# A helical minibinder against nucleoside 2-deoxyribosyltransferase

The target is a bacterial nucleoside 2-deoxyribosyltransferase, and the starting design is a 76-residue minibinder. All structures and changes in binding described here come from computation, not experiment.

Target sequence: MSQRKKLFLAGPFKSLVNRKTGVMDHYEKQKLMKLISYFEDKGFAVHNAHKREGWGKDFMTPHECTAIDFAEISACDLFVAFPGSPPSPGTHIEIGWASALQKPIILLLEEGKDYAFLIQGLESMAPVTYMYYQEEADYLTKLEEMNL

Starting design: HLTEEERQERIAYLEAAIRILHAILMGFWDQLSEVKAAPDSGSPAGKRRKAALNTEIDALDAILRAMMDELDELEQ

The predicted pose of the binder on its target:
């Protein structure tokens, strides 16, 4: 019996929070947890740095985060990322690692947004699938159409 | 309708309640992940546990969204 396939999920999770109330934090966390739950239903073991760090409760040093993220990306069978608009710099480094390691990559891009030049061209050297979604998180429907 | 004092008391209550309930909700998500990874996930007991957790998650999400909507209204 083989182990579950490993998925690394990267993207901006943190940036929309009104720190006074945490209101936007709840909405963004629920979107992320629904996406993680979707992939778990498909049989993946999902690694996500925001969930690992307790959504900000469990501090990790830059050295610890970098080492763990690289090791988990190196071990993953599928890399899925929101690069972000405006860009998430940490996620772009992780995309660079995944592409150099030739991992299967799904990039989740919002229609009508601008993305970095190298994100647009990444398919020229890496096994990338671009998934364009419209507002309101329709990416789950698009992912289901891929029949993962 | 509300005095300023009553408004501030309601805001403080909602902020505290949202924080607590959100933590509980994230705990339900953790439990759901654990059930999905367990060897007996596909058993009748595993399916019942996942269904119960999804029900709790949906219910608590709805409560939190309503509280956050009220908080937004009070802070306008």

The binder presents two helices. On the first, H22, L25, M26, W29, S33 and K36 lie along the target helix that includes H26 through D41. On the second, D61, L64, R65 and M68 gather around target H26 and Y27, while L71 and E75 reach target T21 and K20. Each variant is made from the best design so far, called the parent, and is compared with it.

## D30V+L71M

Binder D30 only grazes target K51 and W55, and L71 rests against target T21. The prediction is that D30V+L71M is a loss for binding, so the parent stays.

The variant cannot be placed on the target with confidence. The sparse original contacts do not reveal which substitution is responsible.

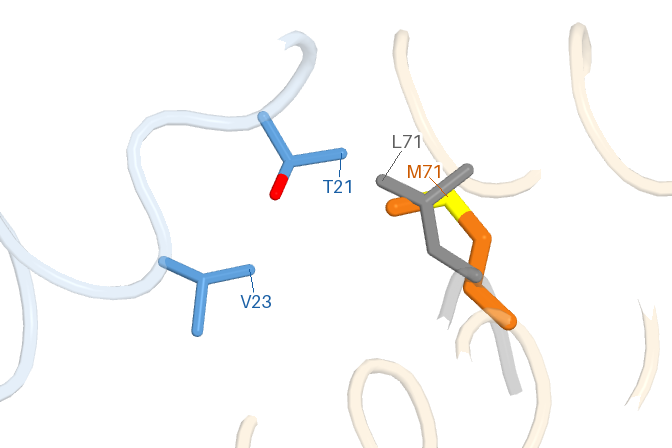
L71M beside target T21 and V23, with the old side chain in gray, the new one in orange and target residues in blue. Each close-up shows one of several predicted models, with close polar atoms joined by dashes; some don't hold up in repeat predictions, and the text doesn't count them.

## W29K+M68D

Binder W29 hydrogen-bonds to target Q30 and lies across Q30, M33, K34 and S37. On the second helix, M68 covers target V23, H26 and Y27. Adding W29K+M68D is expected to make binding much weaker, and the pair is dropped.

No reliable binding mode emerges. Both substitutions put a charge where a largely nonpolar side chain was packed, probably sacrificing surface contact while adding a cost for shedding water.

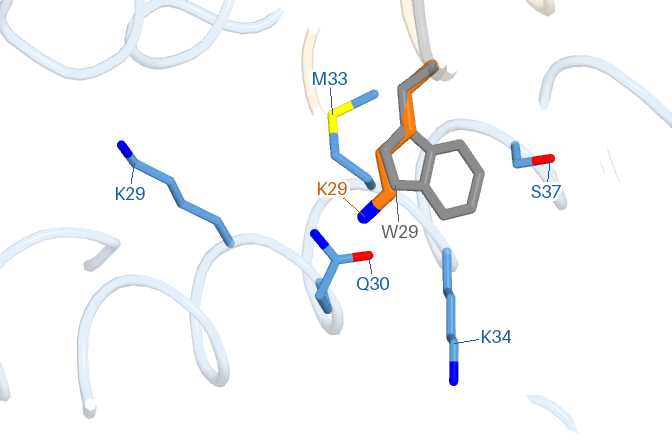
W29K with target K29, Q30, M33, K34 and S37, the variant superimposed on the parent's pose.

## A37L+R65E

Binder A37 brushes target R4. Binder R65 leans on target Y27, close to the like charge of target K34. In the modelled comparison, A37L+R65E underperforms the parent and is set aside.

Its placement is uncertain. Glutamate might relieve the repulsion, but any such benefit seems outweighed, perhaps by lost arginine packing or by the bulk of the new leucine.

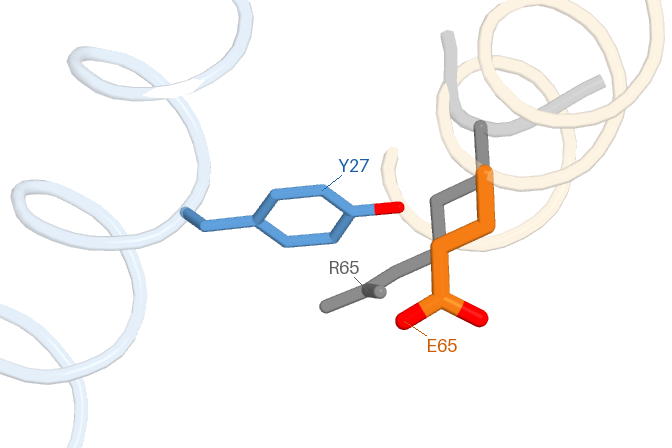
R65E next to target Y27.

## D61Q+L64S

Both binder residues engage target H26, D61 through a hydrogen bond and L64 through packing. With the parent as the baseline, D61Q+L64S sharply lowers predicted affinity and is discarded.

The complex is no longer well defined. Serine offers little surface to a histidine ring, and a neutral amide is generally a weaker hydrogen-bond acceptor than a carboxylate, so either change could contribute.

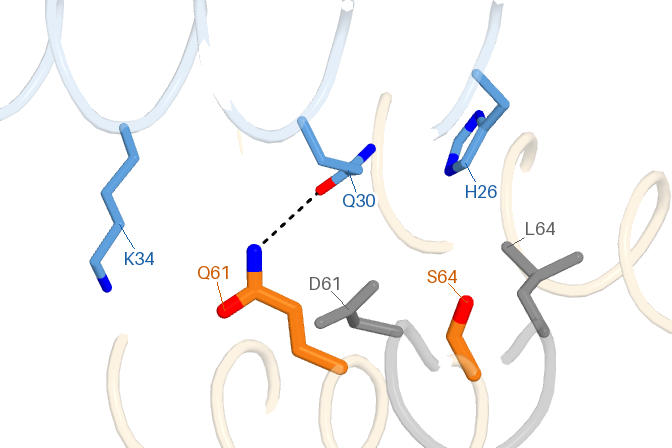
D61Q and L64S with target H26, Q30 and K34.

## H22D+W29L

Binder H22 hydrogen-bonds to target H26 and touches both it and target K29, while W29 spans target Q30 to S37. Set against the parent, the H22D+W29L variant is computed to be a far weaker binder and is not kept.

It finds no convincing position on the target. Leucine lacks the indole's breadth and its hydrogen-bond donor, a plausible cause, although this pair cannot separate the two substitutions.

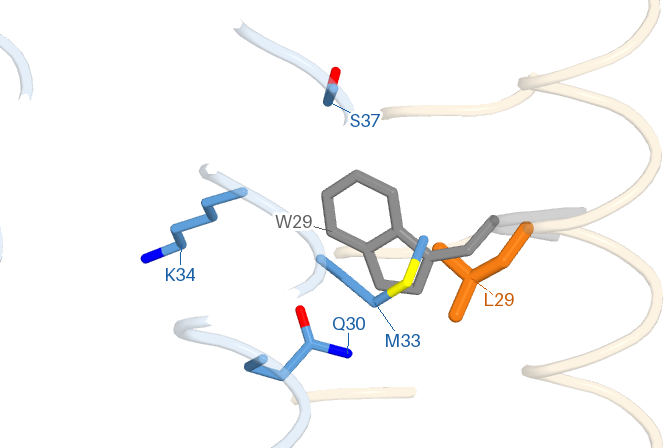
W29L facing target Q30, M33, K34 and S37.

## L64I+M68F

On the binder's second helix, L64 touches target H26, and M68 touches target V23, H26 and Y27. As modelled, L64I+M68F is a gain for binding, and this variant becomes the parent.

I64 keeps the contact with target H26, and F68 settles against target G22, V23 and H26. Elsewhere, binder E15 loses its contact with target T21. A rigid aromatic ring may fit this patch at less conformational cost than flexible methionine, though the isoleucine could also contribute.

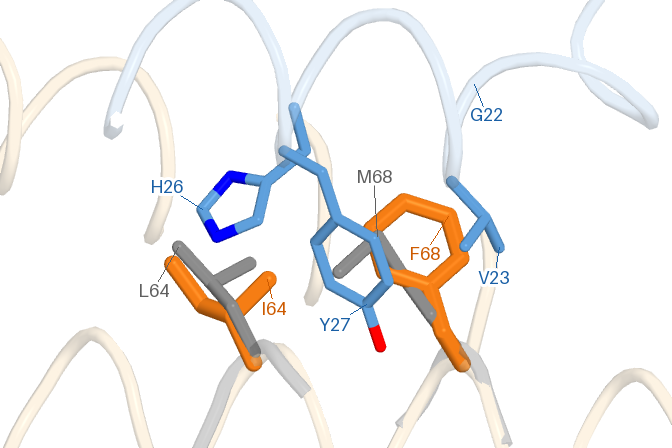
M68F and L64I with target G22, V23, H26 and Y27.

## M26I+W29A

Binder M26 nestles against target M33 and W55. W29 shares target M33, touches K34 and S37, and hydrogen-bonds to Q30. Adding M26I+W29A is predicted to make binding much weaker, so the parent stands.

No dependable arrangement is found. Alanine removes the whole indole, and branched isoleucine lacks methionine's reach, which probably hollows out the packing around target M33.

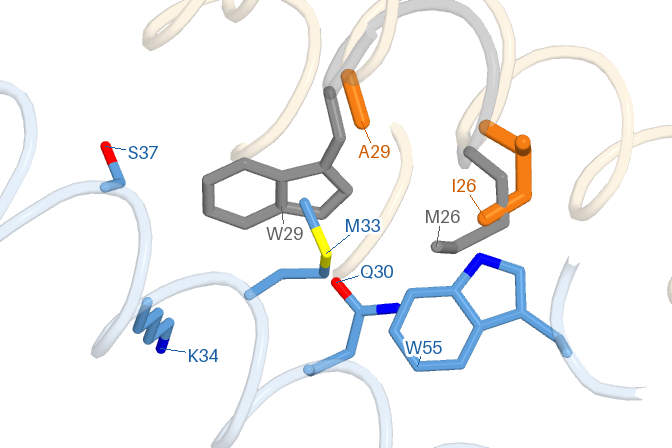
W29A and M26I with target Q30, M33, K34, S37 and W55, the variant overlaid on the parent's pose.

## D61A+E75V

Binder D61 still hydrogen-bonds to target H26, whereas E75 now only skims target K20. By prediction, D61A+E75V falls far short of the parent and is rejected.

The binder's position is unresolved. Both variants that replace D61 fare badly, suggesting that its hydrogen bond matters, although each carries a second substitution.

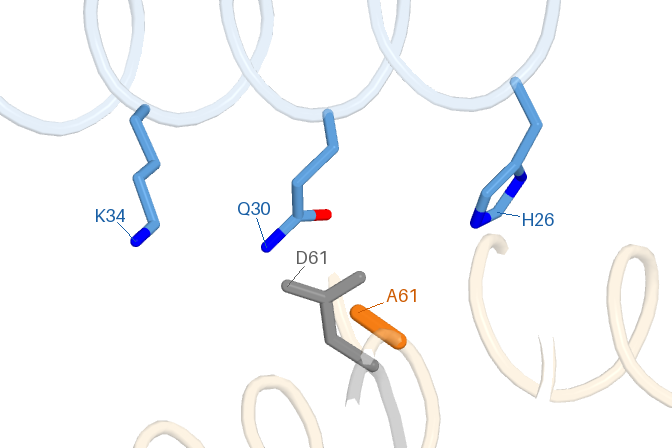
D61A near target H26, Q30 and K34.

## L32I+K36R

Binder L32 makes marginal contact with target S37. K36 hydrogen-bonds to that serine's side chain and backbone, lies against target E40 and forms a salt bridge with target D41. Relative to the parent, L32I+K36R lowers computed affinity and is not carried forward.

I32 has no persistent contact. R36 forms salt bridges with both target acids and keeps a hydrogen bond to target S37, but not the one to its backbone. An extra salt bridge need not help, perhaps because pairing charges costs them favorable hydration.

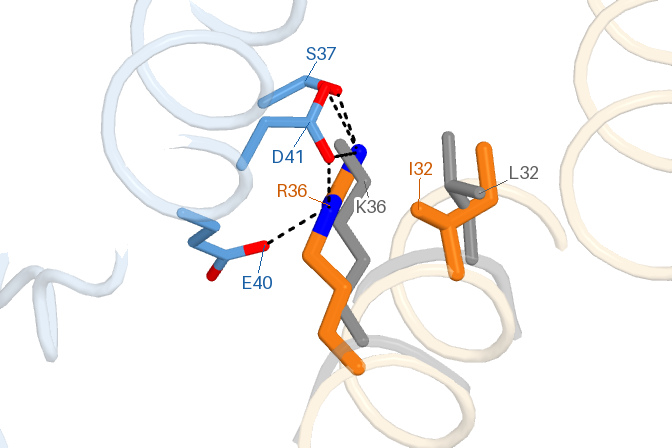
K36R and L32I with target S37, E40 and D41.

## L25Q+S33E

Binder L25 lightly touches target H26 and Q30, and S33 hydrogen-bonds to target E40. The L25Q+S33E variant is predicted to bind far more weakly than the parent and is dropped.

It has no trustworthy docked structure. The new glutamate would face target E40, making repulsion a likely factor, while glutamine removes nonpolar surface at the edge of the contact.

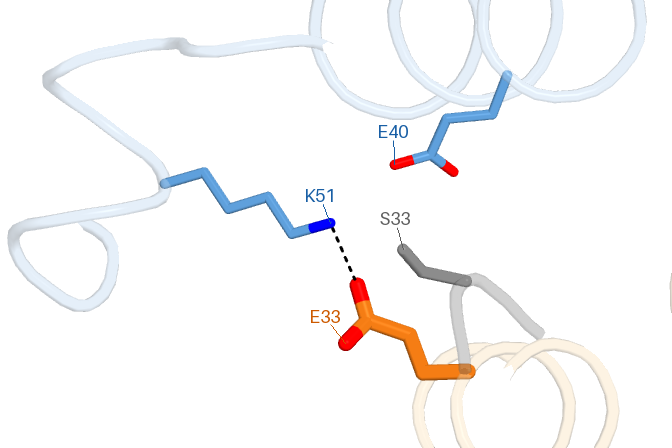
S33E beside target E40 and K51.

## E15K+F68R

Binder E15 has no lasting contact in this parent, while F68 sits against target G22, V23 and H26. The calculation makes E15K+F68R a large loss for binding, and the parent is retained.

No clear binding mode remains. Variants with either charge at binder position 68 have now done poorly, consistent with a preference for nonpolar packing there, though neither tests that position alone.

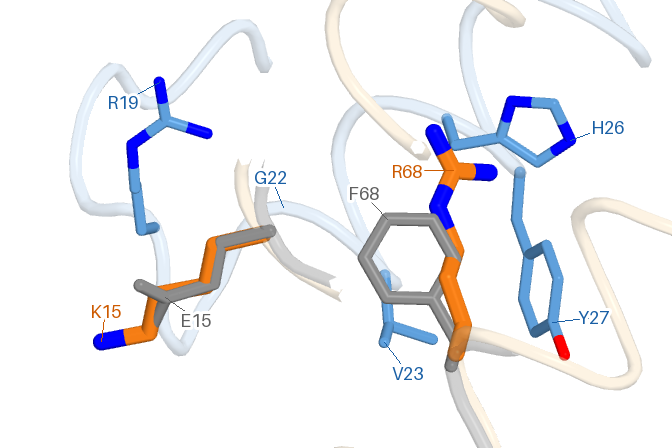
F68R and E15K with target R19, G22, V23, H26 and Y27, the variant placed in the parent's pose.

## H22D+K36F

Binder H22 now simply rests against target K29, and K36 retains its largely polar network with target S37, E40 and D41. Adding H22D+K36F is expected to make binding much tighter, and this variant becomes the parent.

D22 forms a salt bridge with target K29, which also gains packing from binder M26. F36 gives up the lysine's hydrogen bonds and salt bridge and lies across target S37, E40 and D41. The new charge pair may hold the target lysine in place, while the ring may exploit the carbon atoms of an outwardly polar patch. Neither substitution can claim the gain alone, but the result points to W29L as the likelier liability in H22D+W29L.

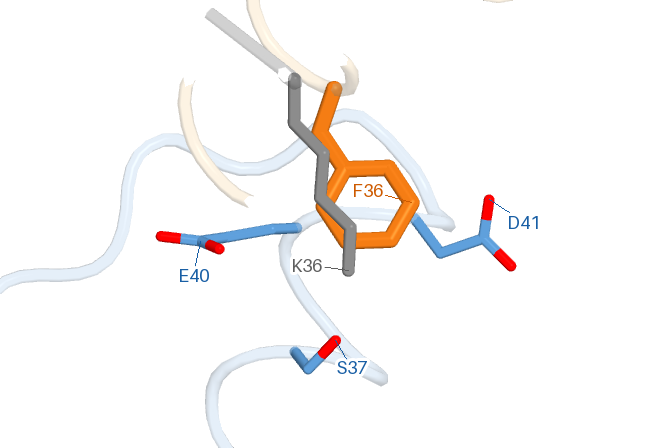
K36F against target S37, E40 and D41.

## S33R+K50Y

Binder S33 hydrogen-bonds to target E40, and K50, on the second helix, just reaches target D41. In the computed assessment, S33R+K50Y greatly underperforms the parent and is discarded.

The variant cannot be positioned reliably. Arginine complements the charge of target E40 but may be too large for the space, which could also apply to the earlier glutamate. The tyrosine's share is unknown.

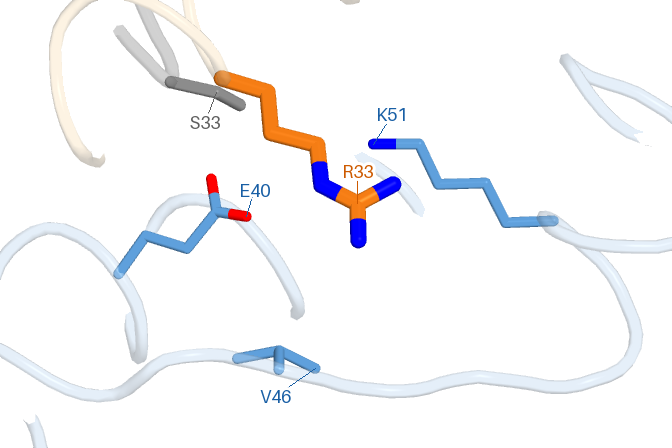
S33R among target E40, V46 and K51.

## L32I+A37D

These binder positions are peripheral, with L32 grazing target S37 and A37 grazing target R4. Taking the parent as the baseline, L32I+A37D markedly lowers predicted affinity and is not adopted.

I32 still grazes target S37, and D37 finds no stable partner. Binder F36 gains a backbone hydrogen bond to target R4 but loses contact with target S37, and the bond from S33 to target E40 disappears. The substitutions may therefore act by unsettling their neighbors. L32I appears in two unfavorable variants, but never alone.

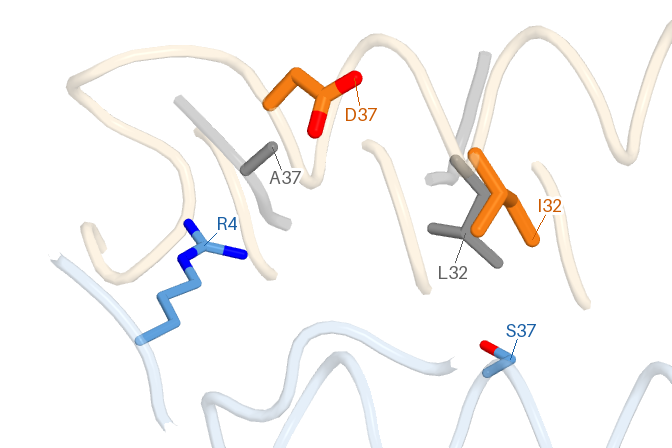
L32I and A37D with target R4 and S37.

## M26I+S33Y

Binder M26 now contacts target K29, M33 and W55, and S33 holds its hydrogen bond to target E40. Compared with the parent, M26I+S33Y is modelled as a far weaker binder and is set aside.

The binder shifts on the target. Neither new residue makes a consistent contact, and W29 loses its packing against target S37. Crowding by tyrosine and the shorter reach of isoleucine would both fit the earlier results at these positions.

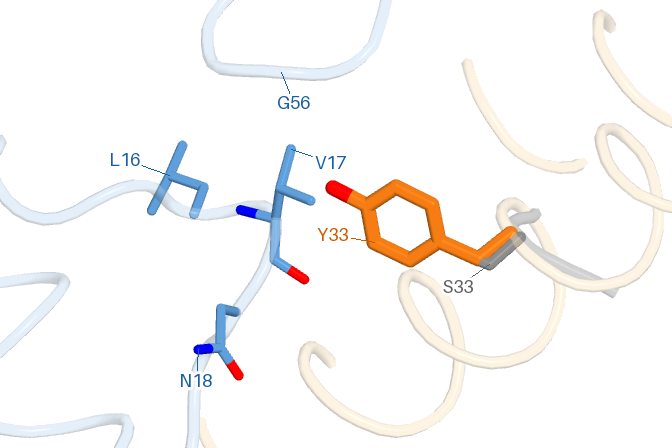
S33Y with target L16, V17, N18 and G56, the parent superimposed on the variant's pose.

## F36W+I64T

Binder F36 covers target S37, E40 and D41, and I64 abuts target H26. By prediction, F36W+I64T is a major loss for binding, so the parent stays.

No credible complex results. Tryptophan may overfill the phenylalanine's site, or threonine may give the target histidine too little nonpolar surface, as suspected for serine earlier.

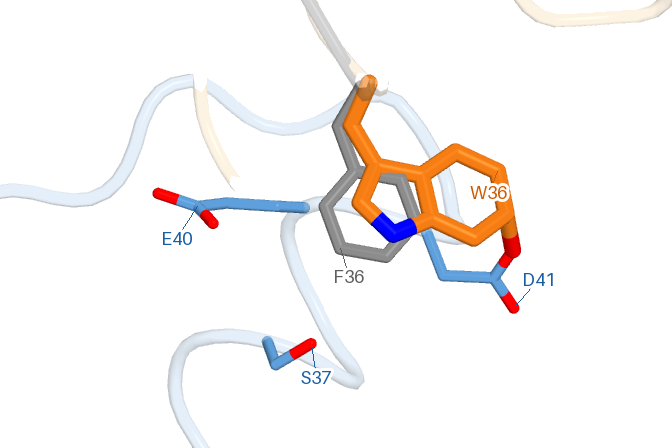
F36W over target S37, E40 and D41.

## T55V+I64L

Binder T55 has no regular contact with the target, and I64, here returned to leucine, touches target H26. Adding T55V+I64L is expected to leave binding about the same, and the parent is kept.

V55 likewise lacks a steady partner, and L64 maintains the packing on target H26. Binder D69 gains a hydrogen bond to target Y27 without evident benefit. Leucine and isoleucine seem interchangeable here, which suggests that M68F supplies most of the gain in L64I+M68F.

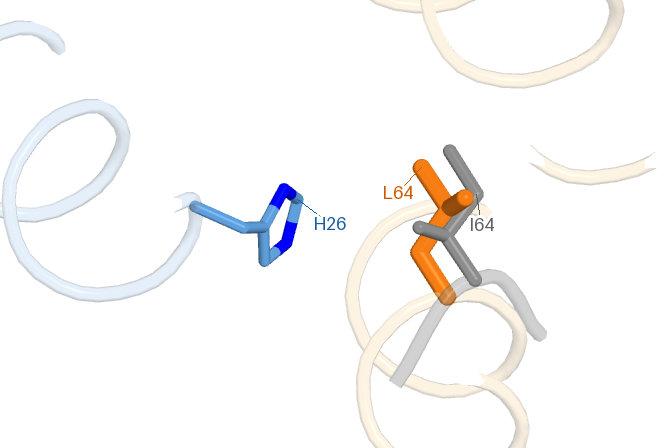
I64L beside target H26.

## The final design and what the target favors

The best design carries H22D+K36F+L64I+M68F. Its interface is modelled with confidence, and it is predicted to bind far better than the starting design.

Final sequence: HLTEEERQERIAYLEAAIRILDAILMGFWDQLSEVFAAPDSGSPAGKRRKAALNTEIDALDAIIRAMFDELDELEQ

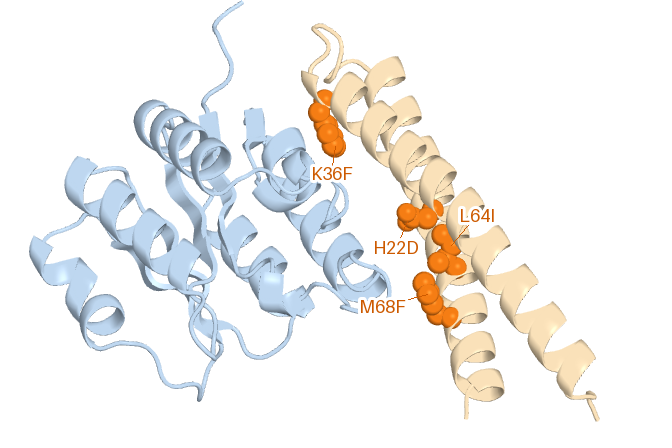
The final complex, with the target in pale blue, the binder in pale orange and side chains that differ from the start as orange spheres.

Because the substitutions come in pairs, preferences at single positions remain inferences. On the binder's first helix, the predictions favor an acid at 22 to pair with target K29, methionine at 26 to reach target M33 and W55, and tryptophan at 29 to span the target helix and hydrogen-bond to its Q30. They also favor a small hydroxyl side chain at 33 for target E40, and phenylalanine at 36 across target S37, E40 and D41.

On the second helix, the favored residues surround target H26: aspartate at 61 for the hydrogen bond, leucine or isoleucine at 64, and phenylalanine at 68. Arginine at 65 stays against target Y27.

The predictions argue against shrinking binder W29, shortening M26, enlarging S33, replacing D61, making position 64 polar or putting a charge at 68. They also counsel caution with tryptophan at 36 and with changes at 32 and 37, despite the light contacts those two make. Overall they favor close-fitting nonpolar and aromatic side chains supported by a few well-placed polar bonds.